# Designing a minibinder against a NERD domain-containing protein

The target is a NERD domain-containing protein from Eubacteriales bacteria, and the sequence used may be a single domain of it. The binder is a 63-residue minibinder with two helices.

Target sequence: MIDEVKDDLPELLNHITTLKKSSWDKQKREYMCESKMKVINFDKIPKAYNRGKGWSILPKSNDALYIDVKGQWYFIEFKNGSINSGEIYKKLFDSIVMLLDEKIIPDIQFVRDNINYILVYNSNKYGKVANYPARESIYRYTFERAEEEEKLFDIDKFEQYLFKATHTYTPSLFVKNFILPKEREEGIAVEN

Starting binder: MERLERRLERLLRRLERLEREYERARSSGSSSEDELDRLAREIFRTRTRAEIVINRIKFARAQ

The predicted pose of the binder on its target:
Amino acid sequence: MIDEVKDDLPELLNHITTLKKSSWDKQKREYMCESKMKVINFDKIPKAYNRGKGWSILPKSNDALYIDVKGQWYFIEFKNGSINSGEIYKKLFDSIVMLLDEKIIPDIQFVRDNINYILVYNSNKYGKVANYPARESIYRYTFERAEEEEKLFDIDKFEQYLFKATHTYTPSLFVKNFILPKEREEGIAVEN
Amino acid sequence: MERLERRLERLLRRLERLEREYERARSSGSSSEDELDRLAREIFRTRTRAEIVINRIKFARAQ
């Protein structure tokens, strides 16, 4: 049987869900994101990748993969609790290696040119806002409204050799800088 | 190469049909939220397939 290309969404990536569902935090029983944007549930990839291999310890993976109308790719990781940088790094590296090994992307240059990384973190736990939780309600309110991205967890170093761009966003900044623009681009942002 | 290009043509035609269907359903106001969601899912799926094929074509041409 000629394999027409594995080019109808490769079976490895055929796990479509919403960004909201990908953002579920089981411990706090809450969503970090309310958007119904369609994404690939990349959390399903390690098990699919292991099919036929029989490994007991699976590769790690990011939560979601979004590919936009312009062909830009976004790995998205939601982390509502404590963040271990080593675990974050292992997830992003394993995700890239699986895509390379399955020949879904051709090389590292594709990542450099086309794949972006976003970590969405809890502002009550990290960043300047977390450092002022018991102080001044006015200061905390004002800082949160400034809407400035903080570069955390040393993730932005990967812009030098791996990703096209990296972001560490609070949930609010994720809505402003990613969700609203992308929903507008897709023409499905008629939710009020 | 020719196989990839034919696949892309099919995917782009399907994407165009799905986008028109979505717009008609949204504009008419008679379609359910579930139907709009289903069309959005198919549009995303089809667009993603097309982007992957485009990248394979570009890579093959660079060889």

The site mixes nonpolar target residues, including L9, I16, I67, I104 and F110, with charged ones such as D8, K38 and E186. The starting binder lays helix 2 across this surface, with a few further contacts from helix 1. All structures and binding outcomes here are computational predictions, and none has been measured.

Each design makes one or more swaps in the running best and is compared with it. Swaps always refer to binder residues.

## Design 1: L11I

Problem: What does L11I, in helix 1, do to the starting binder?

Solution: It ranks worse and is dropped. Binder L11 has no consistent contact with the target, and the variant cannot be placed with confidence, so contacts do not explain the result. Isoleucine branches close to the backbone and suits helices less well than leucine, which may unsettle the binder itself.

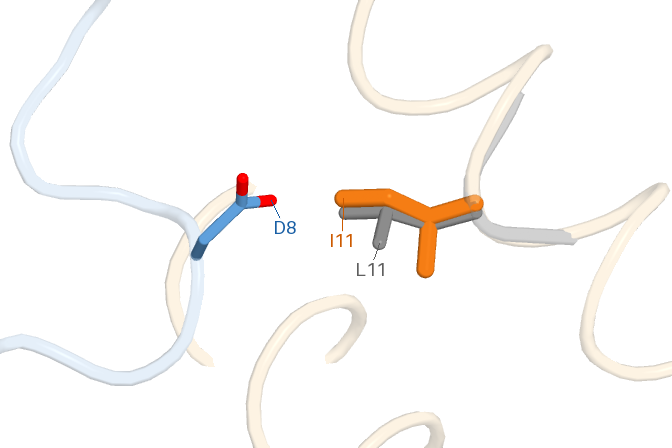
L11I near target D8, with the variant laid onto the earlier pose, the old side chain in gray, the new one in orange and target residues in blue. Dashes in these pictures mark polar contacts in a single prediction; the description keeps to bonds found in a majority of the models.

## Design 2: N55D

Problem: How does the binder fare with N55D in helix 2?

Solution: It scores far below the starting binder, which remains the running best. Binder N55 rests against target F110, whereas the variant has no reliable docked position. Aspartate is close to asparagine in size but negatively charged, and shedding water from that charge beside an aromatic ring is probably costly.

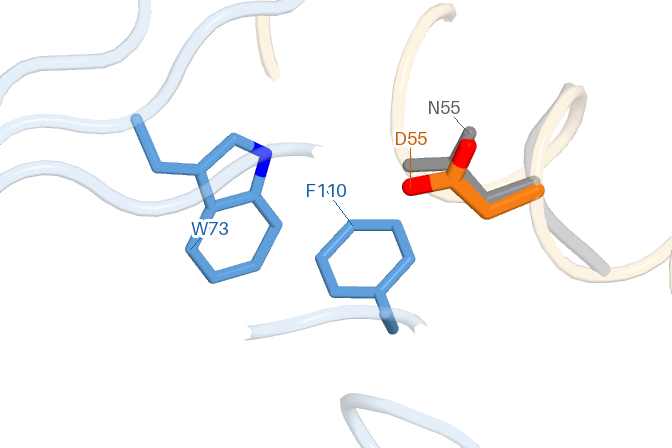
N55D laid onto the earlier pose, with target W73 and F110.

## Design 3: R41T

Problem: What follows from R41T in helix 2?

Solution: The modelled interface improves greatly, and this becomes the running best. Binder R41 touches target I16 and hydrogen-bonds to its backbone, but also presses its positive charge close to target K38. Threonine keeps the I16 packing and forms a hydrogen bond with K38. Exchanging repulsion for a neutral polar partner is the likely benefit. The gain comes even though binder R7 and R49 lose their salt bridges to target D7 and D8, respectively.

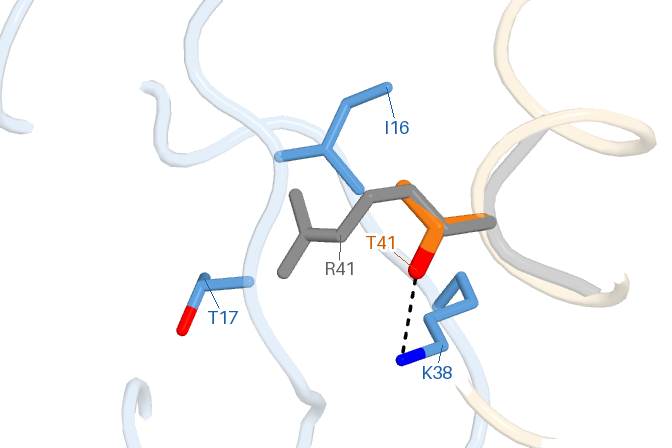
R41T with target I16, T17 and K38.

## Design 4: R47Y

Problem: With T41 in place, what is the effect of R47Y in helix 2?

Solution: The design is a far poorer predicted binder and is set aside. Binder R47 hydrogen-bonds to the backbone of target I67, lies against D68 and V69, and forms a salt bridge with E186. With tyrosine, no dependable pose emerges. A rigid, neutral ring presumably cannot replace a flexible, positive side chain among these acidic residues.

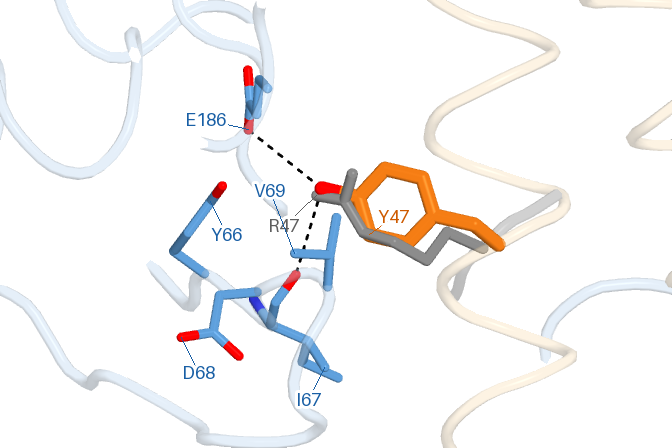
R47Y with target Y66, I67, D68, V69 and E186.

## Design 5: R47I

Problem: What happens with R47I at the same position?

Solution: It ranks far worse than the running best, so arginine stays. The variant's placement on the target is again uncertain. Isoleucine could in principle pack against target V69, but its side chain can supply neither the hydrogen bond to I67 nor the salt bridge to E186. Nonpolar packing alone appears insufficient here.

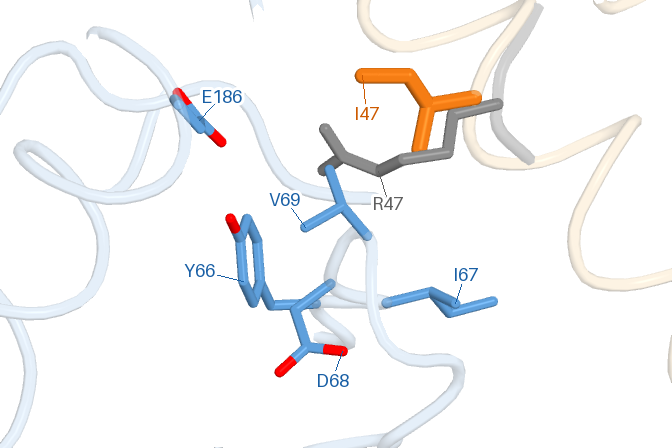
R47I with target I67, D68, V69 and E186.

## Design 6: N55F

Problem: How does N55F in helix 2 compare with the running best?

Solution: It scores about the same and is not kept. Phenylalanine retains the contact with target F110 and reaches W73, while the pose shifts. Binder T48 gains packing on target L13 and I67, binder R45 moves its hydrogen bond from target N14 to the L13 backbone, and binder I52 loses target W73. These changes may cancel out. Together with N55D, this suggests that position 55 tolerates bulk more readily than negative charge.

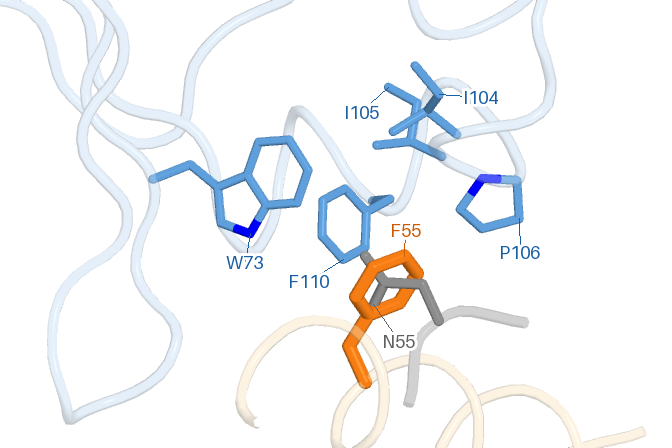
N55F with target W73, I104, P106 and F110.

## Design 7: R10K

Problem: What does R10K in helix 1 change?

Solution: The ranking is essentially unchanged, and the running best stands. Neither arginine nor lysine at binder position 10 makes a lasting contact with the target. The swap preserves the positive charge outside the interface, which fits a neutral result.

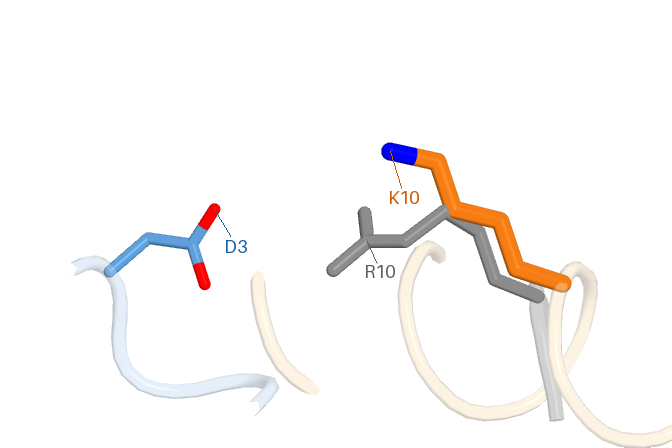
R10K with target D3.

## Design 8: R26N

Problem: Where does R26N, in helix 1, leave the design?

Solution: It ranks about level with the running best and is not adopted. Binder R26 only grazes target I188, and the shorter asparagine has no regular partner. Binder Y22 and I43 also lose I188, and binder R7 loses a salt bridge with target D8. These peripheral contacts seem to contribute little in this pose.

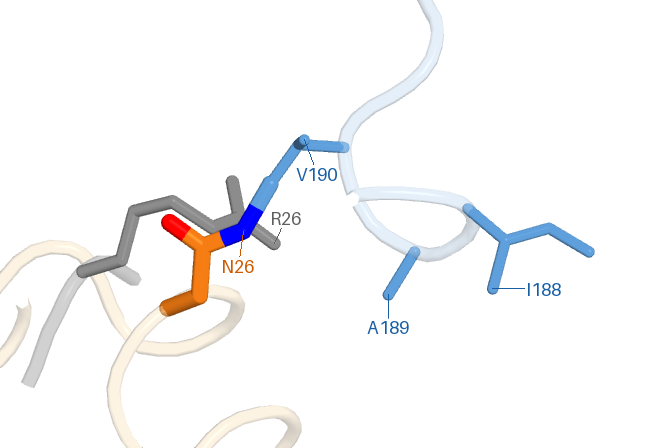
R26N with target I188, A189 and V190.

## Design 9: R45H

Problem: What is the result of R45H in helix 2?

Solution: The modelled interface deteriorates sharply, so R45 stays. That arginine packs against target L9 and I16 and hydrogen-bonds to N14. Histidine keeps only the hydrogen bond, the pose moves, and binder I52 loses target W73. Arginine's long hydrocarbon stretch probably covers nonpolar surface that the compact ring cannot reach.

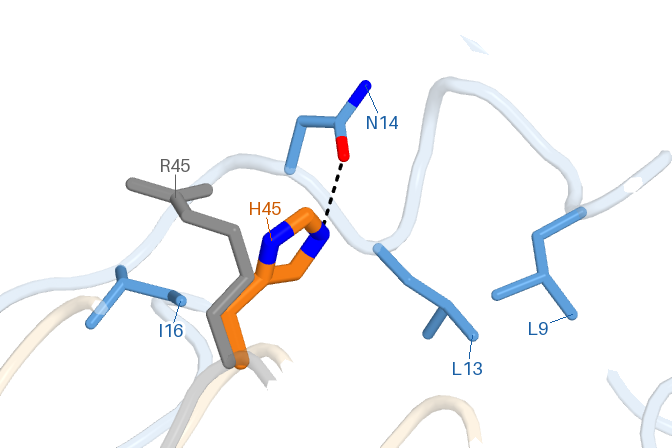
R45H with target L9, L13, N14 and I16.

## Design 10: I43W

Problem: How does the binder respond to I43W in helix 2?

Solution: It scores on a par with the running best and is left behind. Binder I43 touches target I188, and tryptophan extends this to E186 and G187. Binder R7 gains a salt bridge with target D7, and binder R47 a hydrogen bond to target Y66. However, binder F44 and R45 lose packing on target I40 and I16, respectively. Gains at the edge may be offset by looser packing in the middle.

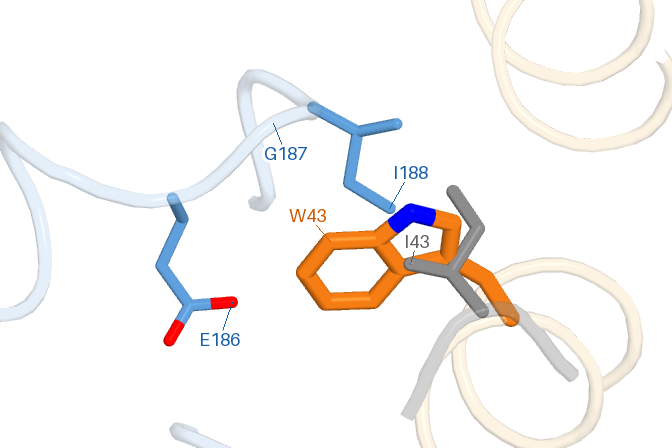
I43W with target E186, G187 and I188.

## Design 11: R47N

Problem: What does R47N do in helix 2?

Solution: It is far inferior by the score and is dropped. Asparagine still touches target V69 and hydrogen-bonds to the D68 backbone, but arginine's bond to I67 and salt bridge with E186 are gone. Aromatic, aliphatic and small polar replacements all rank far worse here, suggesting a need for arginine's combination of reach and positive charge.

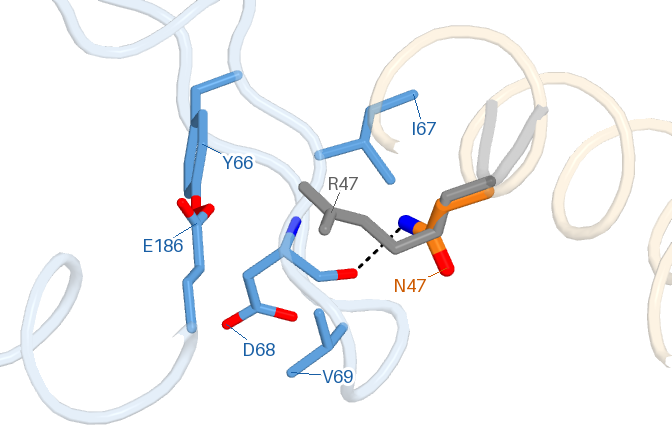
R47N with target I67, D68, V69 and E186.

## Design 12: E33Y/F44W/R56W

Problem: What comes of combining E33Y/F44W/R56W in helix 2?

Solution: The design scores below the running best, and none of the swaps is kept. Binder Y33 gives up glutamate's salt bridge with target K36. Binder W44 keeps phenylalanine's contacts with target I16, K38, V39 and I40, but loses Y66 and gains a hydrogen bond to E186. Binder W56 leaves target D7 for V5, I104, I105 and P106, and hydrogen-bonds to the I104 backbone.

The pose also shifts, with contacts rearranged at binder R7, Y22 and R45. The lost salt bridge or the added bulk could be responsible, but no swap can be singled out.

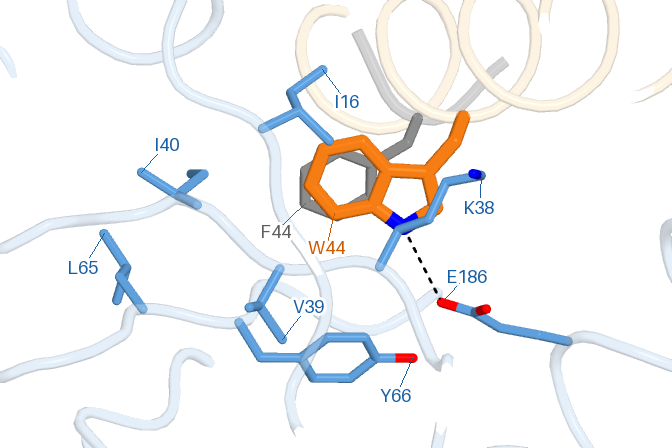
F44W with target I16, K38, V39, I40, Y66 and E186.

## Design 13: E51Y

Problem: How does E51Y in helix 2 fare?

Solution: It is far superior by the score and becomes the running best. Binder E51 holds a charged side chain against nonpolar target I67 and W73. Tyrosine packs against I67 and G71 and hydrogen-bonds to the backbone of V69 and G71. A neutral ring with a polar tip plausibly suits this meeting of strand and loop better.

Binder T48 also gains target L13 and I67, and binder R45 switches its hydrogen bond from target N14 to L13. Binder I43 and I52 lose target I188 and W73, respectively. Much the same rearrangement accompanies N55F without benefit, which points to position 51 itself as the source of the gain.

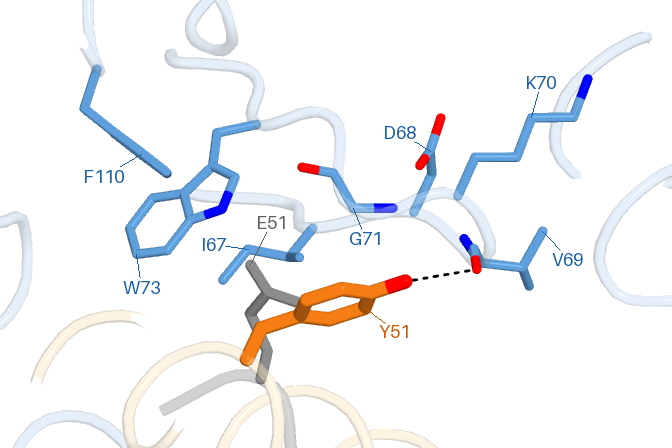
E51Y with target I67, V69, G71 and W73.

## Design 14: R10K

Problem: What does R10K do now that Y51 is present?

Solution: The ranking again holds roughly steady, and the swap is not kept. Binder position 10 stays out of regular contact with either side chain. Binder R3 picks up packing on target E4, and binder R56 a hydrogen bond to the target E102 backbone, without evident benefit.

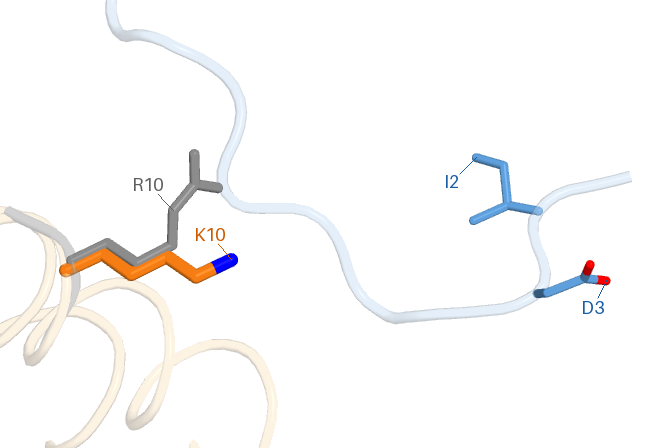
R10K with target I2 and D3.

## Design 15: R7Y/T41W/R49N

Problem: What is the joint effect of R7Y/T41W/R49N, spread over both helices?

Solution: The design is a poorer predicted binder, and the running best is unchanged. Binder Y7 touches target D7 in place of arginine's salt bridge with D8. Binder W41 packs against target I16, T17 and K38 but lacks threonine's hydrogen bond to K38. Binder N49 keeps target L9 and bonds to the D8 backbone, but loses L13.

Binder R45 and T48 also lose their contacts with target L13, although binder I52 gains one, and other packing is reshuffled. The lost polar interactions may outweigh the new contacts, but the swaps' effects cannot be separated.

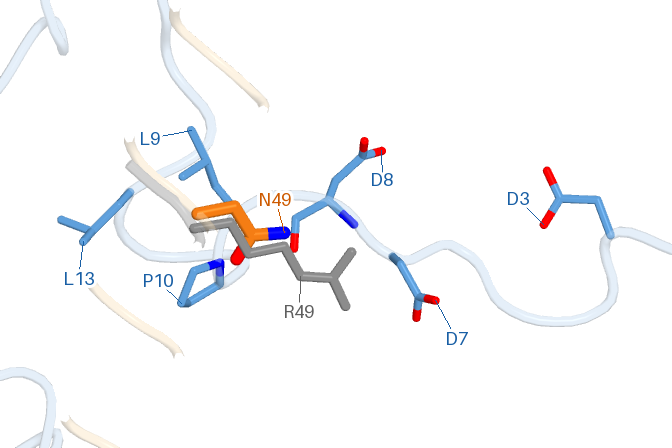
R49N with target D8, L9, P10 and L13.

## Design 16: E19R/E23R/F59I

Problem: What happens with E19R/E23R/F59I, which alters both helices?

Solution: The design ranks better and becomes the running best. In helix 1, binder E19 and E23 have no persistent target partners. The new R19 packs against target A189 and V190, while R23 touches V190 and E191 and hydrogen-bonds to the V190 backbone. Binder Y22 gains target V190, and binder R26 forms a salt bridge with target E191.

In helix 2, binder I59 keeps phenylalanine's contact with target P106 and adds K103, while binder R45 gains packing on target L13. A more positive helix 1 may suit the target's acidic C-terminal stretch, though no swap is tested alone.

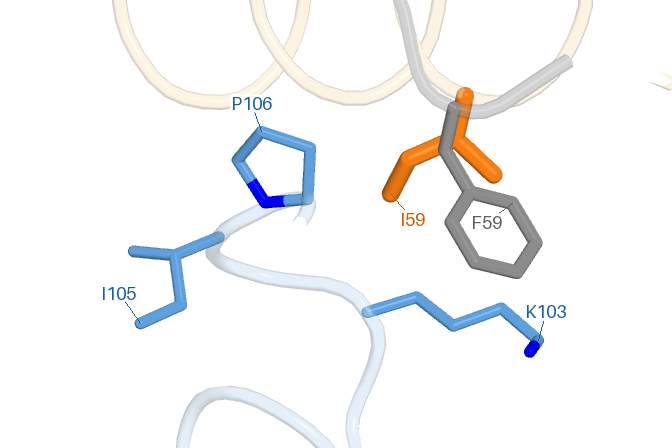
F59I with target K103, I105 and P106.

## The overall best design

The best design carries E19R/E23R/R41T/E51Y/F59I. It ranks far better than the starting binder, and its interface is predicted with confidence.

Final binder: MERLERRLERLLRRLERLRREYRRARSSGSSSEDELDRLATEIFRTRTRAYIVINRIKIARAQ

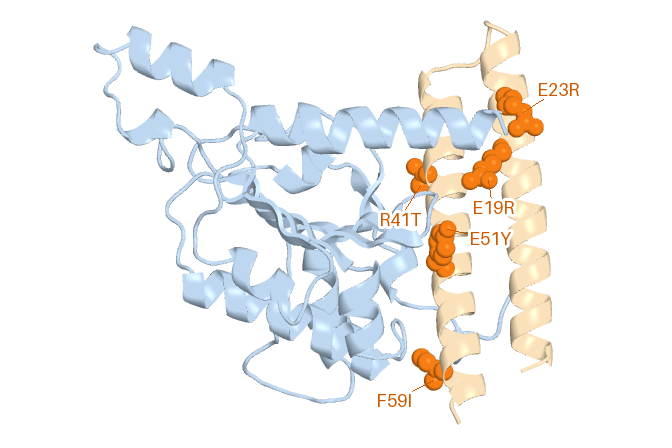
The final complex, with the target in pale blue, the binder in pale orange and side chains that differ from the start as orange spheres.

## What this target wants from a binder

The predictions favor an interface carried by helix 2. Binder position 41 suits a small, neutral hydrogen-bonding side chain beside target K38, and position 51 suits tyrosine against the target's I67 to G71 stretch. Arginine is favored at 47, where it reaches target backbone and E186, and at 45, where it covers target L13 and I16. Binder F44, T48 and I52 supply central packing, though none is tested alone. Arginines at 19 and 23 with isoleucine at 59 are favored as a set.

The predictions argue against positive charge at binder position 41, negative charge at 51 or 55, histidine at 45, the neutral replacements tried at 47, and isoleucine at 11. Extra aromatic bulk at 43 or 55 brings no predicted gain. What appears to count is matching each side chain's charge, reach and hydrogen bonding to the patch it faces.